# Shaping a nanobody against a Sphingomonas I78 family protein

The target is a peptidase inhibitor I78 family protein from Sphingomonas, or possibly one domain of it. Its binding site combines loops, strand residues and a short stretch of helix.

Target sequence: MIRFTALLLPVGLMACASYPAPMPGPARCSAGAVQGFVGRDARPRVVQNAKRRAGARDVRVIRPGQAVTMDFRSDRLNVEVDHRNNIRRLHCG

Starting nanobody (VHH): QLQLVESGGGLVQAGGSMRLSCAASRNIIDYNLGWHRQAPGKQRELVAKIEGSSTNYADSVKGRFTISRDNTKNTVYLQMNSLKVEDTAVYYCAALDGLTGGLYWGQGTQVTVSS

Predicted starting complex, target first:
């Protein structure tokens, strides 16, 4: 139900959030929630579970010396592994 | 909230050098850090980034620009050498919180390279 209180016309397309929002976008990555995965074998199911629990839209496994894309993504979980495929670090990026 | 303030921009002759600084309002050790630039009429592009101990550069600046950070001063730097007129842009510091995915921007500093 839309309530027309006061008939005040805020600048129409400047409704409450016409400026760029100071908040990050809705698709987030919470790597803090998945720090318990450090030390686990990065099998596909483990990696997908980490992605899901972090709330990330995408996940990337990074091996030692692997080249990475030239981008910043706030919705991607990076799973860095050692040479034995054990998870060494998890971070958004 | 993380605040970022760029400094060090200005006018420089082609072939010259310039160092940009970006001061953060709090500890940046868990942040992925980068420098973007936007030339007039162009889209903003990432030119350098640090993720952990890894650094990466756009092809257009590789070998000329160096990104670094000093965690004790909460500061990230961009050393720019062998500057070209096409490097003229507003340079923005960016920080991505590696734990939350939060992305923060500075307000930018103008770099103008004259021939």
């Amino acid at each position: 139900m839309i309530r027309f209180t006061a008939l005040l016309l805020p600048v129409g397309l400047m409704a409450c959030a016409s400026y760029p929002a100071p908040m990050p976008g809705p698709a987030r990555c919470s790597a803090g929630a998945v720090q318990g995965f450090v030390g686990r074998d990065a099998r596909p199911r483990v990696v997908q579970n980490a992605k899901r629990r972090a709330g990330a839209r995408d996940v990337r496994v990074i091996r030692p010396g692997q080249a990475v894309t030239m981008d910043f993504r706030s919705d991607r979980l990076n799973v860095e592994v050692d040479h034995r495929n054990n998870i060494r670090r998890l971070h958004c990026g | 909230q993380l605040q970022l303030v760029e400094s060090g921009g200005g006018l420089v002759q082609a072939g010259g050098s310039m160092r940009l600084s970006c001061a953060a309002s709090r500890n940046i050790i868990d942040y992925n850090l980068g420098w973007h630039r936007q030339a007039p009429g162009k889209q903003r592009e990432l030119v350098a980034k640090i993720e952990g101990s890894s650094t990466n550069y756009a092809d257009s600046v590789k070998g000329r620009f160096t990104i670094s950070r000093d965690n004790t001063k909460n500061t990230v730097y961009l050393q720019m050498n062998s500057l070209k007129v096409e490097d003229t842009a507003v340079y923005y510091c960016a920080a991505l919180d590696g734990l939350t995915g939060g992305l923060y921007w500075g307000q930018g500093t103008q770099v103008t390279v004259s021939s």

Numbering runs sequentially along each chain, without an antibody scheme. All structures and binding outcomes here are computed, with no experiments behind them. Each mutant is compared with the baseline, the best design so far, and its mutations are kept only if predicted binding improves.

## The CDR loops and the target's backbone

What does Y57→W do in the binder's CDR2? Predicted binding is essentially unchanged. Either ring only grazes target M70, so the larger one adds no evident packing.

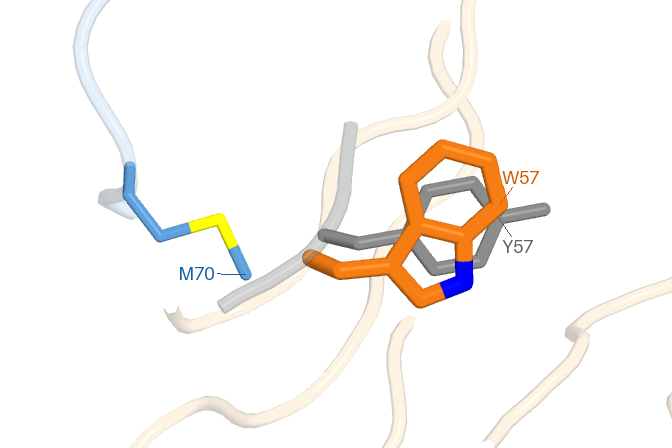
Y57→W beside target M70, with the old side chain gray, the new one orange and target residues blue. These views use one predicted model apiece and draw its polar contacts as dashes; the text counts only contacts that most of the models share.

What about N56→V in CDR2 together with G101→L in CDR3? This mutant is predicted to bind worse. In the baseline, N56 brushes target V68 and M70, while G101 makes a backbone hydrogen bond with target C29. The mutant cannot be placed reliably, and neither mutation can be blamed alone.

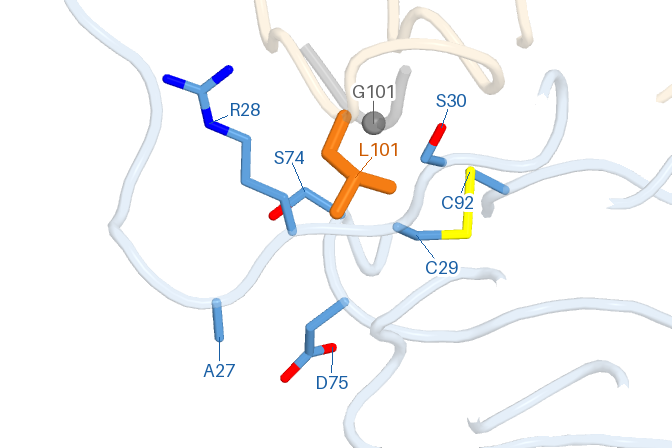
G101→L laid onto the earlier pose, near target C29, S74 and C92.

How does G98→Q in CDR3 fare? The predicted effect is neutral. Glutamine keeps the backbone hydrogen bond with target C92, adds a hydrogen bond to target R89 and rests against target H91. The cost of ordering and dehydrating a flexible polar side chain may cancel those gains.

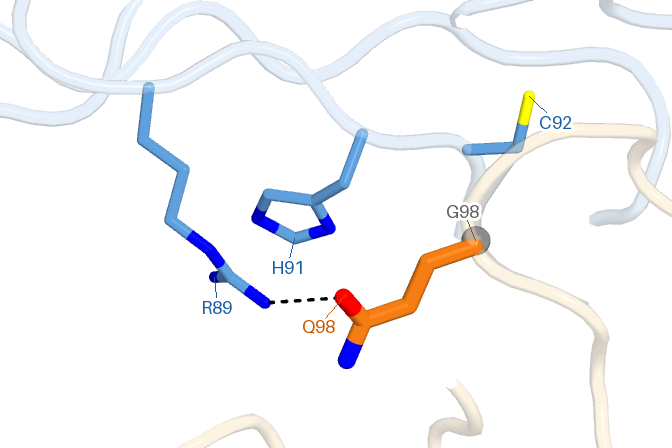
G98→Q with target R89, H91 and C92.

Does pairing Y57→F with L99→Y in CDR3 matter? Predicted binding stays about the same. Position 57 still skims target M70. Position 99 holds target A31 and G32 through backbone hydrogen bonds, which tyrosine supplies just as leucine does.

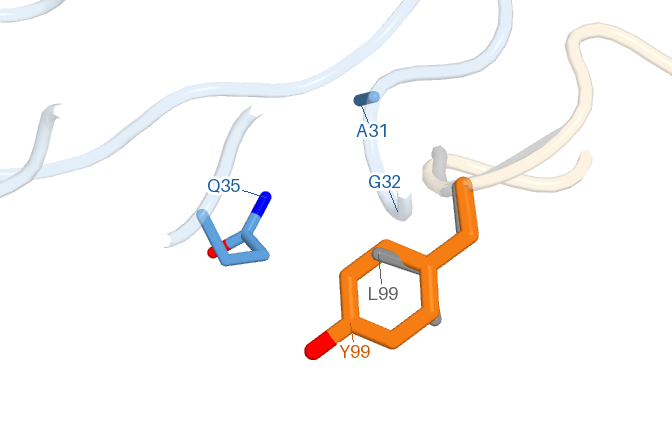
L99→Y with target A31, G32 and Q35.

What happens with N32→D in CDR1 plus N56→D? The pair is predicted to weaken binding. Baseline N32 lies against target F72 and hydrogen-bonds to target H91 and the C92 backbone, while N56 lightly touches target V68 and M70. Aspartate adds charge and lacks asparagine's side-chain donor, which could matter at either position, but there is no trustworthy mutant pose to check.

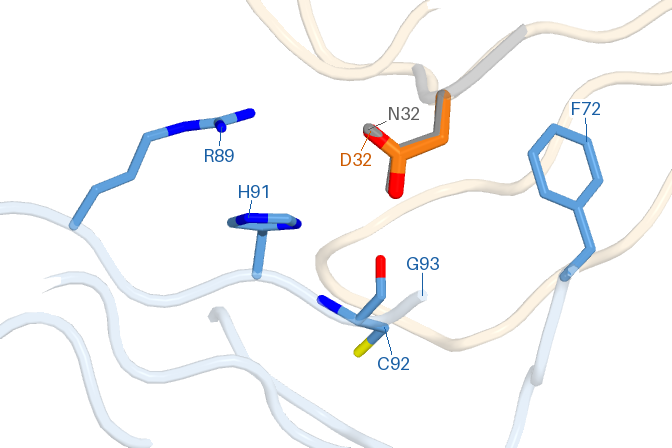
N32→D laid onto the earlier pose, near target F72, H91 and C92.

## CDR2 and the surface around target M70

What comes of S54→I in CDR2? Predicted binding is improved, and this mutant becomes the baseline. Neither residue contacts the target consistently at this stage. Elsewhere, binder N56 settles against target M70 while binder N32 loses its packing on target F72. The effect may be indirect, through the loop's shape.

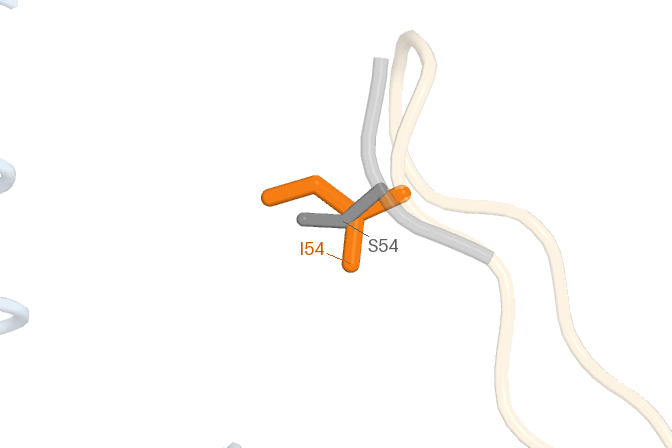
S54→I, with no target residue close enough to draw.

And N56→Y, two positions along? It is predicted to bind far worse. Baseline N56 now hydrogen-bonds to the backbone of target V68 as well as touching M70. The mutant has no dependable pose, but a bulky ring probably cannot reproduce the small amide's fit.

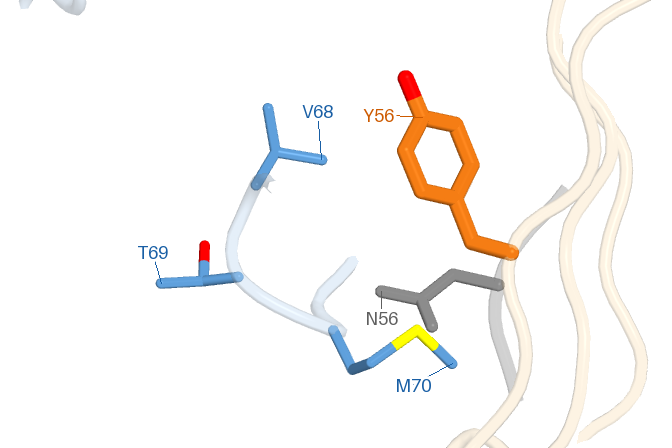
N56→Y with target V68, T69 and M70.

How does E51→M in CDR2 play out? It is expected to enhance affinity, and it joins the baseline. Glutamate only brushes target R60, V68 and G93, whereas methionine packs against target H91. Binder N32 hydrogen-bonds to H91 again, and the backbone of binder G101 gains a bond to target S74. A flexible nonpolar chain plausibly suits this spot better than a charge without a firm partner.

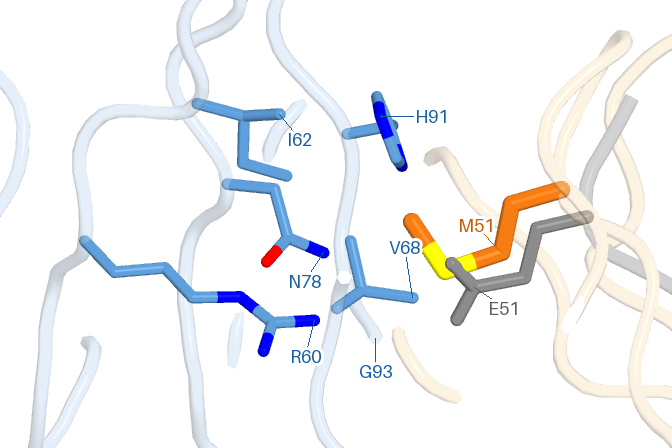
E51→M among target R60, V68, H91 and G93.

What if N56→L is combined with L103→E in CDR3? The predicted effect is strongly negative. The mutations remove the amide that bonds to target V68 and a leucine that lies against target F72. Either loss could matter, and no reliable pose emerges to help separate them.

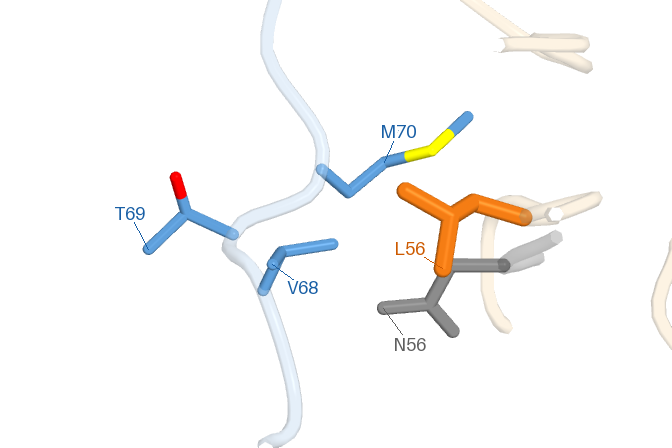
N56→L with target V68, T69 and M70.

What do K49→L in CDR2 and A94→V in CDR3 do together? They are predicted to strengthen binding, and both enter the baseline. Lysine hydrogen-bonds to the backbone of target T69 and D71, but sits near the like charges of target R60 and R76. Leucine gives up those bonds, keeps the packing on target V68 and M70, and reaches F72. Position 94 touches F72 before and after.

Binder N32 and M51 also gain contact with target F72, while binder H36 and L103 lose it. Less repulsion and a snugger nonpolar fit are plausible causes, though neither mutation is tested alone.

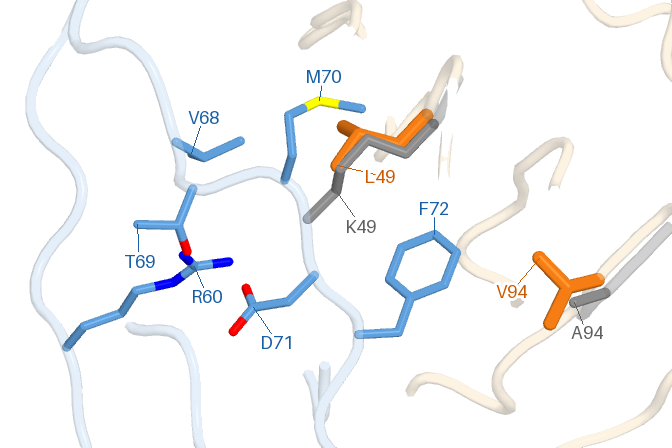
K49→L and A94→V with target R60, V68, M70 and F72.

Does Y57→V, which removes the ring, make a difference? Predicted binding is about unchanged. Valine has the same glancing contact with target M70 as the aromatic residues, suggesting that this side chain contributes little.

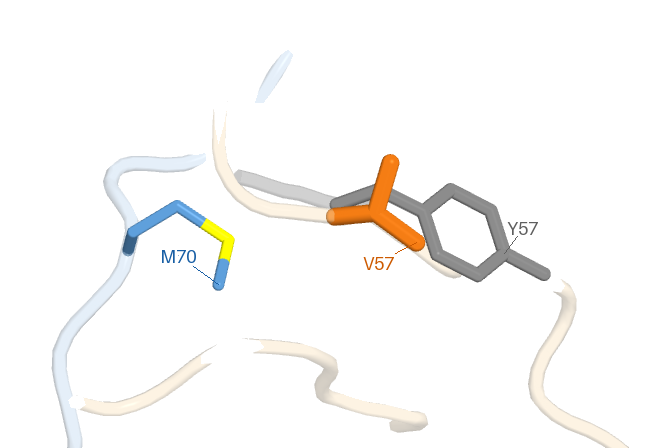
Y57→V beside target M70.

## Around target F72, S74 and C92

What follows from L96→Y in CDR3? Predicted binding is greatly reduced. Leucine nestles against target F72, R73, C92 and G93, and tyrosine trades R73 for S74. Binder framework residue L46 gains contact with F72, but binder V94 loses it. Hydrogen bonds from binder L99 to target G32 and binder G101 to target S74 also disappear, suggesting that the ring displaces CDR3.

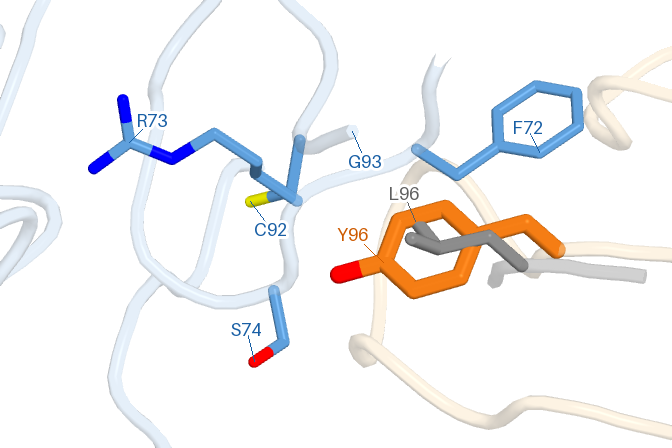
L96→Y with target F72, R73, S74, C92 and G93.

How about M51→F, back in CDR2? It is expected to reduce affinity. Phenylalanine touches target F72 and H91 just as methionine does, but binder N32 loses its packing on F72. The rigid ring may accommodate its neighbors less well.

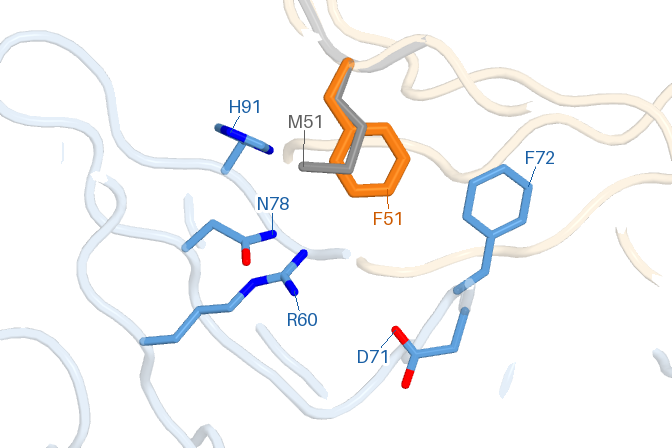
M51→F near target F72 and H91, with the old binder laid onto the new pose.

What does G101→D do on its own? It is predicted to weaken binding sharply. Glycine's backbone bond to target S74 gives way to a bond to the target C29 backbone and packing on S74 and C92. Meanwhile, binder L96 loses contact with C92. The new contacts apparently fail to repay the cost of fitting a side chain here.

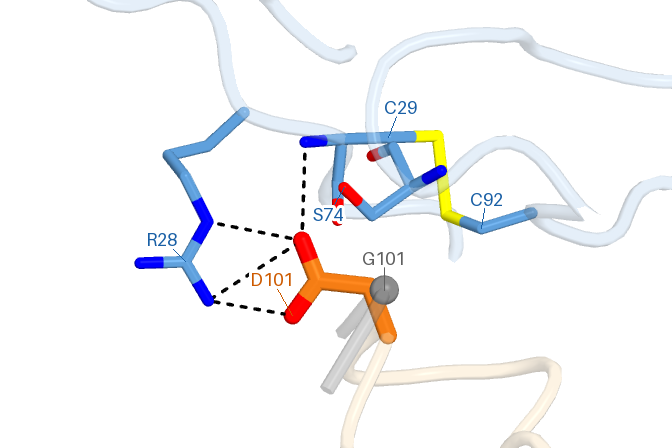
G101→D with target R28, C29, S74 and C92.

And L99→I together with G101→M? This mutant is predicted to bind much worse. Isoleucine packs against target A31 and keeps that backbone bond, but drops the one to G32. Methionine touches target M23, S74 and C92 without glycine's hydrogen bond. Farther off, binder L46 loses target D71, and binder L49 loses target V68 and F72. Crowding at 101 would fit the other results, although L99→I may contribute.

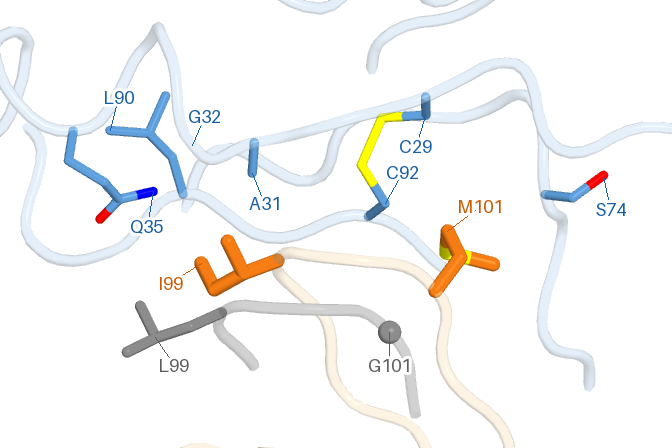
L99→I and G101→M with target A31, G32, S74 and C92.

What does the smaller side chain of L96→V bring? The predicted effect is roughly neutral. Valine retains only target F72, which binder L46 now also touches. The bonds from binder L99 to target G32 and binder G101 to target S74 vanish here too, so their loss alone probably does not explain the tyrosine result.

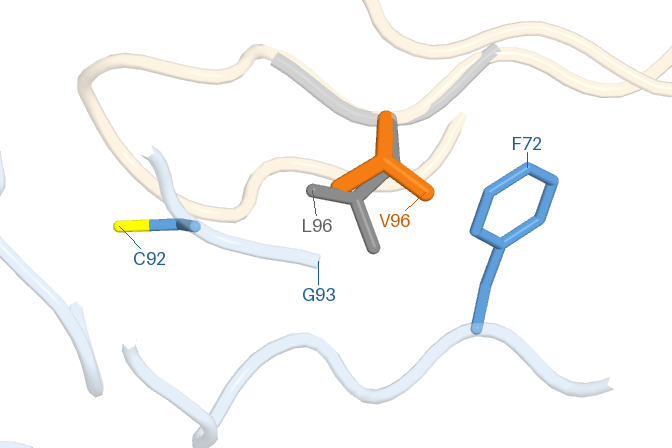
L96→V near target F72, C92 and G93, with the old binder laid onto the new pose.

Where does L96→F land? It is expected to reduce affinity greatly. Phenylalanine keeps leucine's partners and adds target S74, while binder L99 gains packing on target A31. However, binder G101 loses its bond to S74, and binder V94 loses target F72. Both aromatic mutants at 96 break that V94 contact and valine does not, which points to excess bulk.

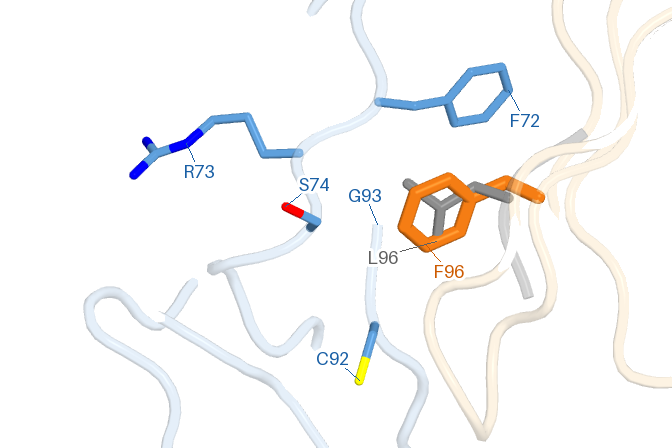
L96→F with target F72, R73, S74, C92 and G93.

## The whole interface

The best design carries K49→L, E51→M, S54→I and A94→V. It is predicted to bind far better than the starting nanobody, with moderate confidence in the modelled interface.

Final sequence: QLQLVESGGGLVQAGGSMRLSCAASRNIIDYNLGWHRQAPGKQRELVALIMGSITNYADSVKGRFTISRDNTKNTVYLQMNSLKVEDTAVYYCVALDGLTGGLYWGQGTQVTVSS

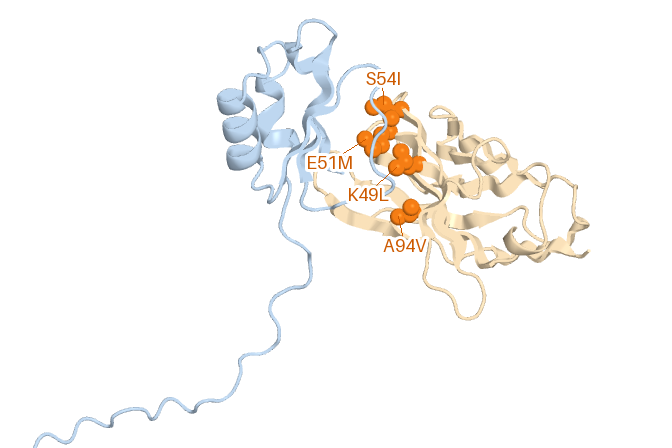
The final complex, with the target pale blue, the binder pale orange and side chains that differ from the start as orange spheres.

The predictions favor nonpolar, nonaromatic side chains around target F72, supplied by binder L49, M51, V94 and L96, with valine also tolerated at 96. Beside this cluster, binder L46 covers target M70 and D71, and binder I54 ends up against target V68 and E80.

They also favor keeping the binder's polar anchors: asparagine at 56 for the target V68 backbone and, on less direct evidence, asparagine at 32 for target H91 and C92. Binder positions 98, 99 and 101 hydrogen-bond through their backbones. The first two tolerate some change, as does peripheral position 57, but glycine fares best at 101.

The choices to avoid, by these predictions, are aromatic rings at binder 51 or 96, replacements for N56 or G101, and probably charged side chains at 49 and 51. Extra contacts at one position are a poor guide when neighboring residues lose theirs.